# Mutating a nanobody against a Romboutsia maritimum PH domain-containing protein

The target was a PH domain-containing protein from Romboutsia maritimum, or possibly one domain of it: MRKNTIVLKYKNEHSSTFKKSEIMNFEELKDWVESILNGKHTIENMIIKFAGRPKMVLVDRSEIRQIEILETRQIDVLV

The starting nanobody, numbered sequentially rather than by an antibody scheme, was: QVQLVESGGGPVEAGGSLRLSCAASGRTSGRPYYAWFRQAPGKEREFLSVLNWRSGSASIADSVKGRFTMSRDPAKITVYLQMNGLKPEDTAVYYCAATRRRGGIVVFTDDPQTDWGQGTQVTVSS

Predicted complex (target, then binder):
């Protein structure tokens, strides 16, 4: 199974969805959110870099209310 | 709408130091997040640091941590990038940017949501 989507839900009711295919540093983002979920010490601000355009997003750890890490299953050929 | 003017670039020898300045004017209260980026020829624009003007809190990209520091002077409405231990790989045009937070995120992009300076050239010789 592949973990390829991260949803960050913020204290002000907004959310952001980050797909692996759209994020240059997706593995860095994944490691950061997993550290938060495991109660480990992490940096306060995460910089998320988008592929294919000059777009970057800064996420403040203190604004996150909920984290979801979503998986996409490959469709197997059934016999 | 924030006008940004970078200064302090120029030639410097490897191992040297520079301090870049970014003076802000206009509607600065609406865009309290300031950042430094750089772009070397043929490369994508690289994030270096971001500062929340209201708190003075700053974050530095891992690639330059320990060498670069971001700060501000509230009296001059100016942010700084202190660059130490400069290497030829640091040669680039350095850009200042100003933006706001939307929801739980801060967005830097090439559309009108982000104000960009014209940049200042830093050239590090060996």
């Amino acid at each position: 199974m592949r973990k390829n989507t991260i949803v960050l839900k913020y204290k002000n009711e907004h959310s952001s969805t980050f797909k692996k295919s759209e994020i240059m540093n997706f593995e860095e983002l994944k490691d950061w959110v997993e550290s938060i979920l495991n109660g480990k010490h992490t940096i306060e601000n995460m910089i998320i870099k988008f592929a294919g355009r000059p777009k970057m997003v800064l996420v403040d750890r203190s604004e996150i209310r909920q984290i979801e890490i979503l998986e996409t299953r490959q469709i197997d050929v059934l016999v | 709408q924030v006008q940004l003017v970078e200064s302090g670039g120029g030639p410097v020898e490897a191992g040297g130091s520079l301090r870049l300045s970014c003076a802000a004017s206009g509607r600065t209260s609406g865009r309290p997040y300031y950042a430094w980026f750089r772009q070397a020829p043929g490369k994508e624009r690289e994030f270096l640091s971001v500062l929340n003007w209201r708190s003075g809190s700053a974050s530095i990209a891992d690639s330059v941590k320990g060498r670069f520091t971001m700060s501000r002077d509230p009296a001059k409405i100016t942010v700084y990038l202190q660059m130490n231990g400069l290497k030829p790989e640091d040669t680039a045009v350095y850009y200042c940017a100003a933006t706001r937070r939307r929801g739980g995120i801060v967005v830097f992009t090439d559309d009108p949501q982000t104000d960009w300076g014209q940049g200042t050239q830093v050239t590090v010789s060996s």

All structures and effects on binding were a model's predictions, presumably sensible guesses, and none was measured.

## Step 1: V50M and S59Q

V50M and S59Q put longer side chains into the nanobody's CDR2. The starting design, which served as the template, had no reliable placement on the target, so the old contacts were unknown. The pair came out behind in the prediction and was dropped. It too lacked a reliable placement, leaving the loss unexplained.

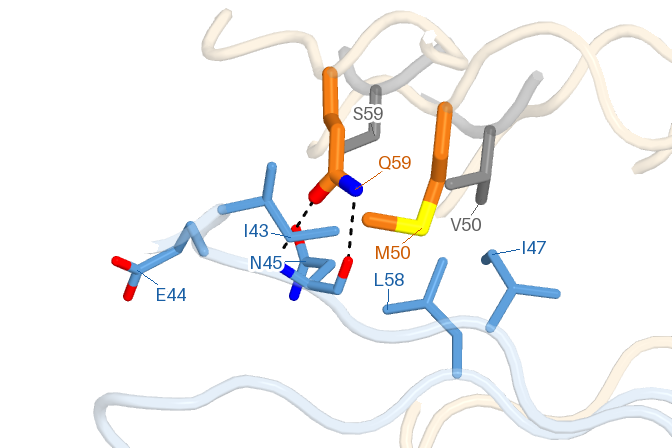
V50M and S59Q near target N45, I47 and L58, with old side chains gray, new ones orange and target residues blue. Each close-up shows one of several predicted models, with close polar atoms joined by dashes; the text counts only contacts that most of the models share.

## Step 2: Y33K and R101I

Y33K added a positive charge to CDR1, and R101I removed one from CDR3. Predicted affinity stayed about the same. No definite binding mode emerged, and the template stood.

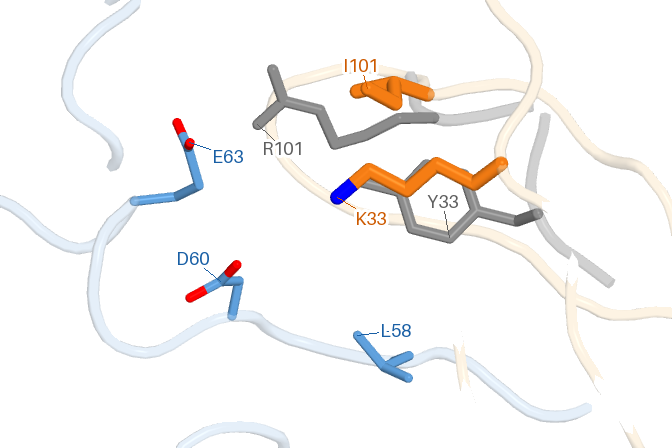
Y33K and R101I with target L58, D60 and E63.

## Step 3: I105L

I105L moved the branch point of a hydrophobic CDR3 side chain. The variant came out roughly level in the prediction and was not kept. Its position on the target remained uncertain.

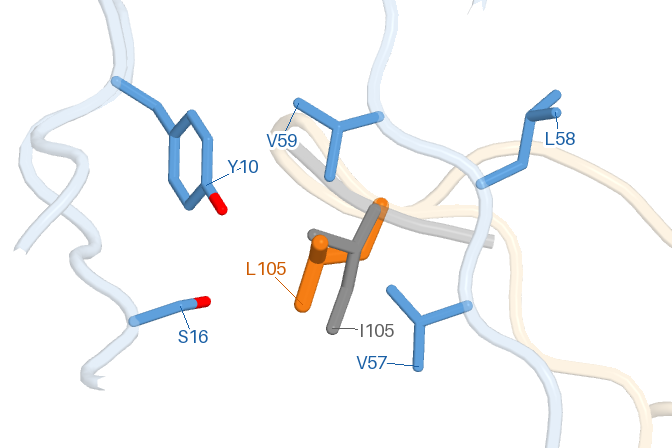
I105L beside target V57, L58 and V59.

## Step 4: F108Y and T109M

In CDR3, F108Y added a hydroxyl to a ring, while T109M introduced a longer, nonpolar side chain. Predicted binding hardly changed. There were still no trustworthy contacts, and neither mutation was retained.

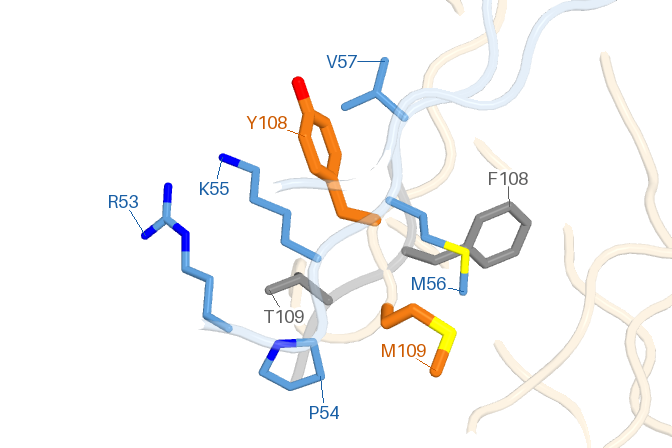
F108Y and T109M along target R53 to V57.

## Step 5: S59H

S59H replaced a small CDR2 serine with histidine. It was predicted to weaken binding and was discarded. As in step 1, a larger residue here accompanied a loss, but no dependable structure showed why.

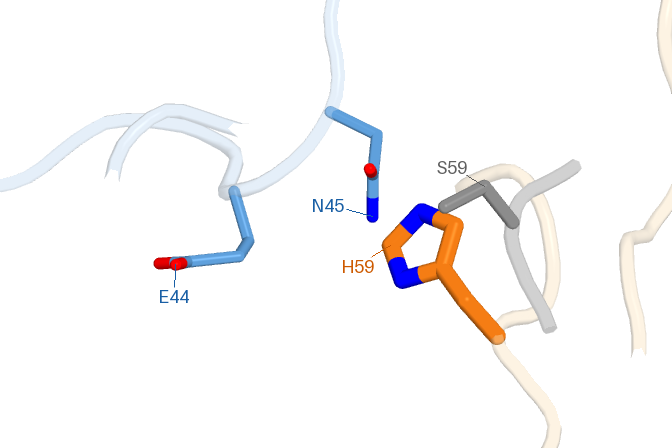
S59H near target E44 and N45.

## Step 6: W53F and G103N

W53F shrank a CDR2 aromatic residue, and G103N gave a CDR3 glycine a polar side chain. Predicted affinity was essentially unchanged. The complex stayed ill-defined, and both were set aside.

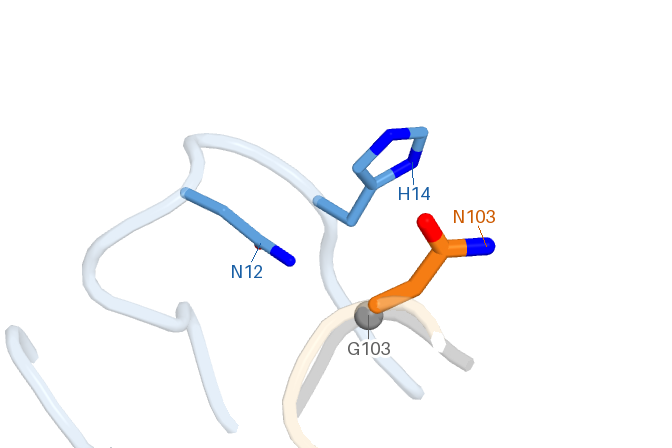
G103N with target N12 and H14.

## Step 7: F108M and Q113R

F108M traded a CDR3 ring for a flexible chain, and Q113R added a positive charge to the same loop. The prediction put the pair about even with the template, which stayed. Docking was again uncertain.

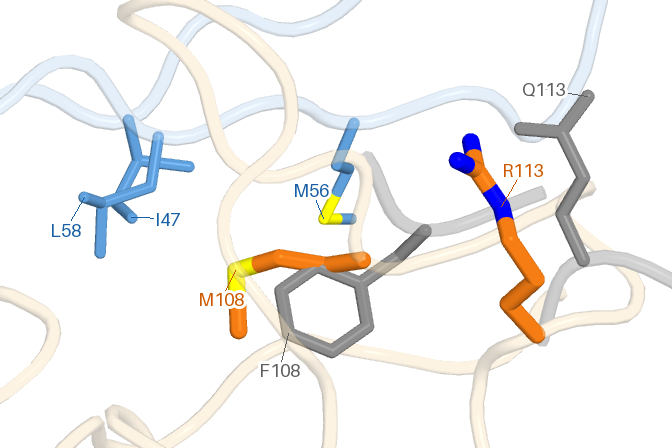
F108M and Q113R with target I47, M56 and L58.

## Step 8: F108L and T109D

F108L and T109D placed a branched aliphatic residue and an acid at CDR3 positions without established contacts. Predicted affinity increased greatly, and this variant became the template.

The nanobody now had a well-defined placement. L108 lay against target I47, M56, V57 and L58, with a backbone-to-backbone hydrogen bond to M56. D109 touched target P54 and K55 and hydrogen-bonded to the K55 backbone. Leucine probably fitted the hydrophobic strand surface while aspartate secured the adjoining stretch, though neither was tested alone.

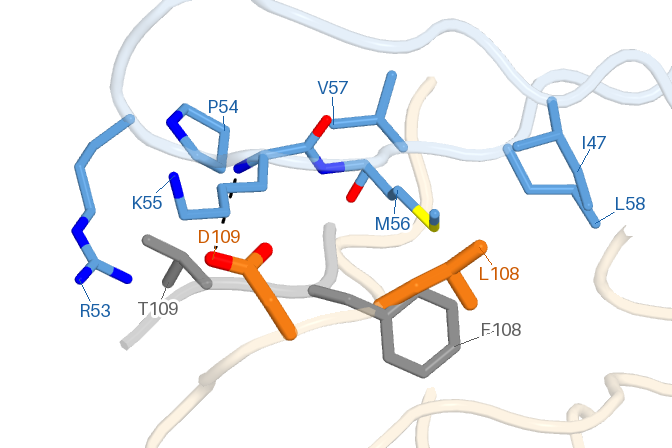
F108L and T109D against target I47 and R53 to L58.

## Step 9: V50P and D109E

V50P changed a CDR2 valine resting on target L58, and D109E lengthened the acid bonded to the target's K55 backbone. The variant was predicted to bind more weakly and was dropped.

P50 still touched target L58, but E109 shifted to target M56 and lost its hydrogen bond. In CDR2, N52 and S57 lost bonds to target D60 and N45, although Y33 gained one to N45. Either the acid's extra length or proline's backbone constraint could have been responsible.

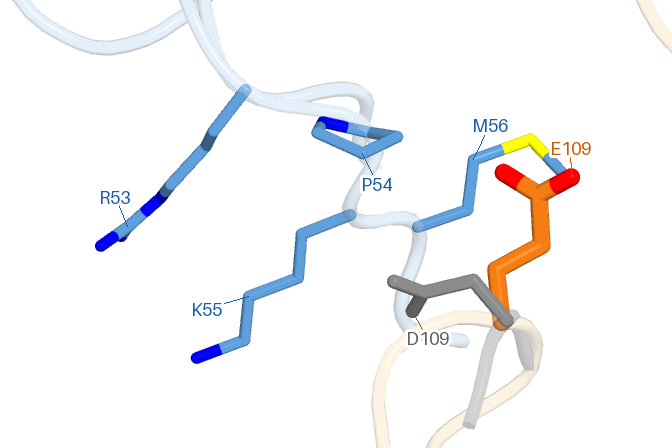
D109E beside target R53 to M56.

## Step 10: Y33F and R101I

Y33F altered a tyrosine that touched target L58 and hydrogen-bonded to target D60, while R101I replaced an arginine salt-bridged to target E63. The pair came out far behind in the prediction, so the template stood.

F33 and I101 still touched target L58 and E63, respectively, but both polar links vanished, plausibly leaving the target's acids unpartnered. Mutating these positions may have cost nothing in step 2 because there was no settled interface to disrupt.

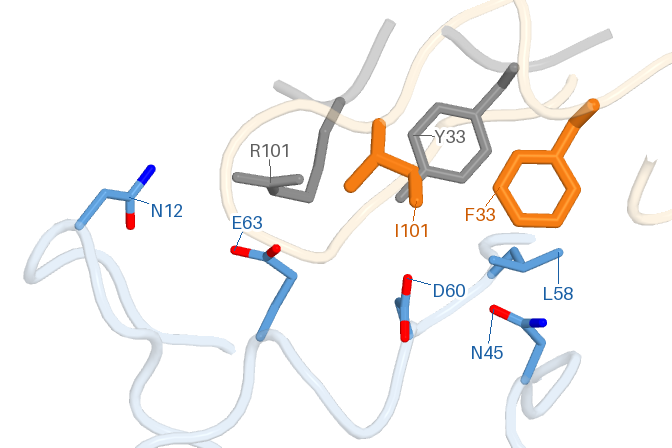
Y33F and R101I facing target L58, D60 and E63.

## Step 11: G104Y and I105Y

G104Y and I105Y put two large rings into CDR3, where G104 had grazed target Y10, N12 and V59 and I105 had rested on target V57. Predicted affinity decreased sharply, and neither was kept. The nanobody could no longer be placed reliably, perhaps because the rings crowded the target's strands.

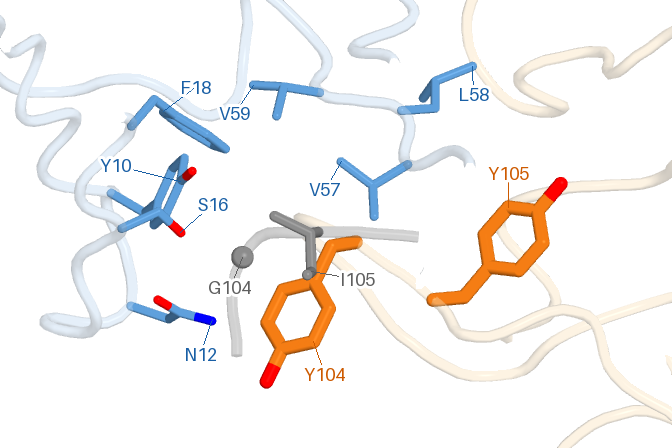
G104Y and I105Y, laid onto the template's pose, near target Y10, N12, V57 and V59.

## Step 12: I105L and V106Y

I105L returned, now with V106Y. I105 had contacted target V57, while V106 had lain against target L58 and paired with its backbone. The mutations were predicted to strengthen binding and entered the template.

L105 reached target F18 and V59 as well as V57. Y106 kept the backbone pairing and added packing and a hydrogen bond to helical target residue E63, while CDR2 exchanged some contacts. Broader hydrophobic coverage and the new polar bond may both have helped. I105L alone had been neutral in step 3, before there was a defined interface.

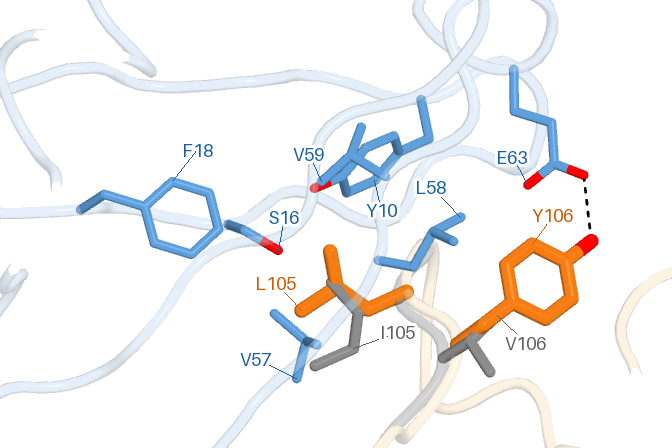
I105L and V106Y with target F18, V57 to V59, and E63.

## Step 13: L105A and Y106V

L105A trimmed the leucine touching target F18, V57 and V59, and Y106V removed the tyrosine bonded to target E63. This variant was predicted to bind far more weakly and was rejected.

Its binding mode became uncertain. Since it differed from the step 8 design only in having alanine for isoleucine at 105, that position apparently needed more hydrophobic bulk than a methyl group.

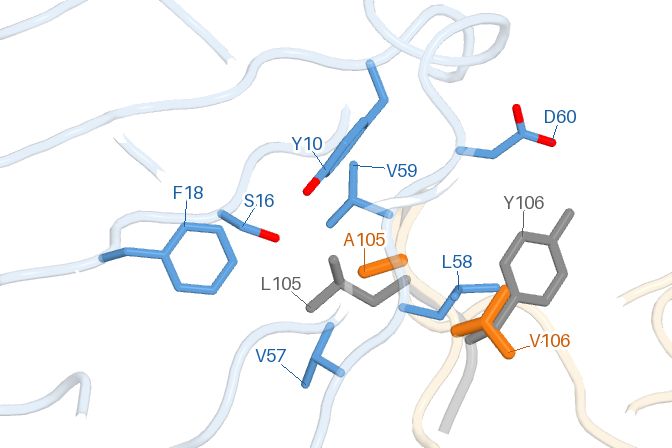
L105A and Y106V near target F18 and V57 to D60.

## Step 14: T99G

T99G removed a CDR3 side chain that had no persistent contact with the target. It came out far behind in the prediction and was not kept. The defined placement disappeared. Direct contacts did not explain this, but glycine may have loosened the loop's base.

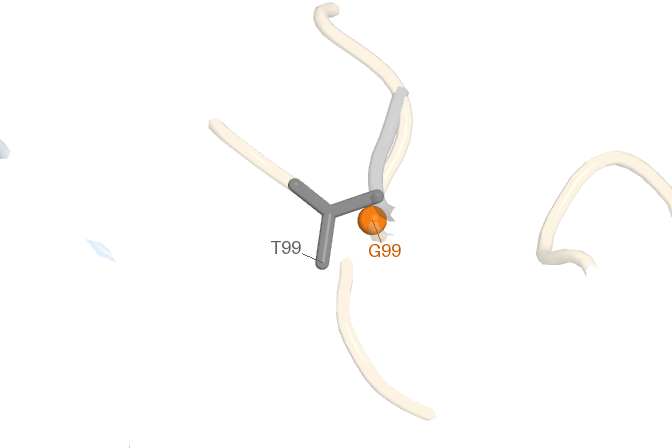
T99G, with no target residue close enough to draw.

## Step 15: P112D

P112D put an acid in place of a CDR3 proline that lacked any lasting target contact. Predicted affinity increased, and the mutation joined the template.

D112 formed a salt bridge with R53 in a target loop, and D109 gained backbone hydrogen bonds with target K55 and M56. Charge pairing and closer backbone alignment seemingly outweighed the loss of the S55 bond to target E44 and the L105 contact with target V59.

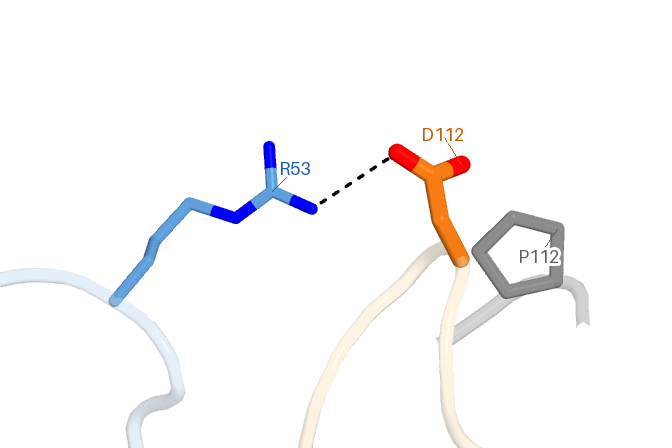
P112D with target R53.

## Step 16: N52T

N52T introduced a β-branched residue into CDR2, where asparagine had only brushed target D60. It was predicted to weaken binding greatly and was dropped.

T52 hydrogen-bonded to target N45, but nanobody D110 lost its salt bridge to target R53. The new bond may have come at the price of a shift elsewhere in the interface.

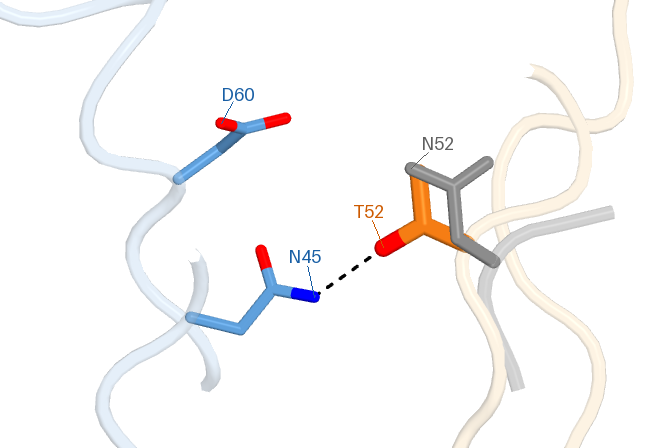
N52T near target N45 and D60.

## Step 17: R101P and Y106F

R101P and Y106F changed two partners of target E63, one salt-bridged and the other hydrogen-bonded. Predicted affinity decreased steeply, leaving the template in place.

No dependable complex remained. Neither new side chain could bond to the carboxylate, and proline may also have bent CDR3, but their shares could not be separated.

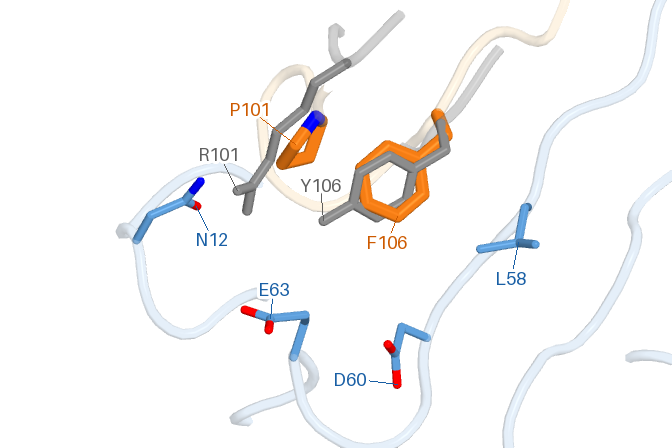
R101P and Y106F with target L58, D60 and E63.

## Step 18: R101I and L108F

R101I replaced the arginine paired with target E63, and L108F restored phenylalanine where leucine had touched target I47, M56 and V57. The prediction put this pair far behind, and it was discarded.

I101 touched target E63 without a salt bridge, and F108 kept only its contacts with target M56. G103 also lost a backbone hydrogen bond to target N12. Lost charge and a poorly fitting ring were both plausible causes.

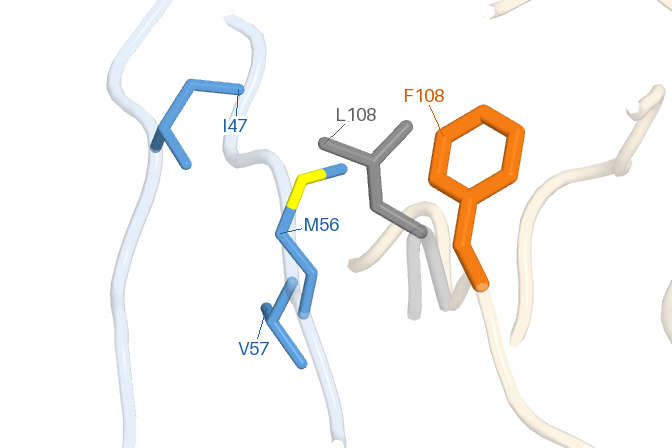
L108F beside target I47, M56 and V57.

## Step 19: G104P and L105F

G104P stiffened a position that had skimmed target Y10, N12, H14 and E63, while L105F enlarged the residue on target F18 and V57. The variant was predicted to bind more weakly and was not adopted.

P104 met target Y10, and F105 added target S16 and V59. However, G103 and Y106 lost their hydrogen bonds to target N12 and E63, suggesting that extra packing did not repay the lost polar links.

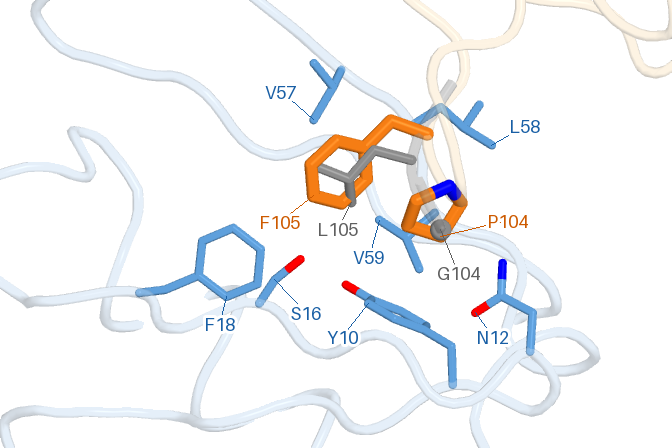
G104P and L105F near target Y10, S16, F18, V57 and V59.

## What this target wanted from a binder

The best design was the step 15 template, carrying I105L, V106Y, F108L, T109D and P112D. It came out far ahead of the start in the prediction, with this sequence: QVQLVESGGGPVEAGGSLRLSCAASGRTSGRPYYAWFRQAPGKEREFLSVLNWRSGSASIADSVKGRFTMSRDPAKITVYLQMNGLKPEDTAVYYCAATRRRGGLYVLDDDDQTDWGQGTQVTVSS

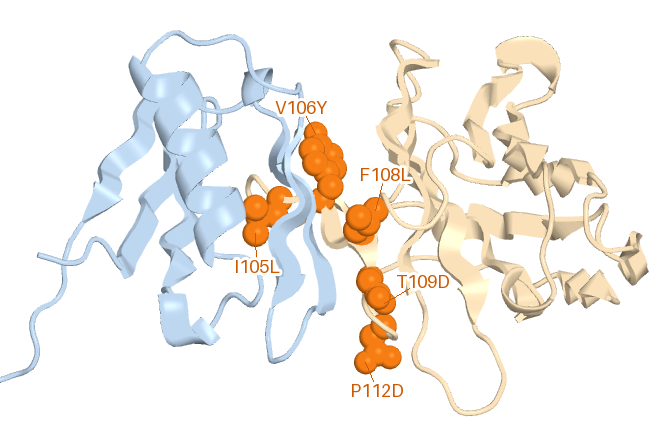
The whole final complex, with the target pale blue, the nanobody pale orange and the mutated side chains as orange spheres.

The predictions favored a CDR3 that paired its backbone with target K55, M56 and L58 through Y106, L108 and D109. Medium-sized aliphatic side chains suited the nearby hydrophobic surfaces, with L105 on target F18 and V57, and L108 on target I47, M56 and V57. Nanobody Y33 and V50 covered target L58, while framework F37 and F47 covered target M56.

Around this core, the predictions favored complementary polar partners: Y33 for target D60, R101 and Y106 for target E63, and the acids D110 and D112 for target R53.

They disfavored glycine at nanobody position 99 and threonine at 52, although the original residues made little direct contact, and histidine at 59 in the starting design. Designs with alanine or rings at 105, phenylalanine at 108, a longer acid at 109, replacements for V50 or G104, or nonpolar groups facing the target's acids also fell behind, though that evidence came mostly from paired mutations.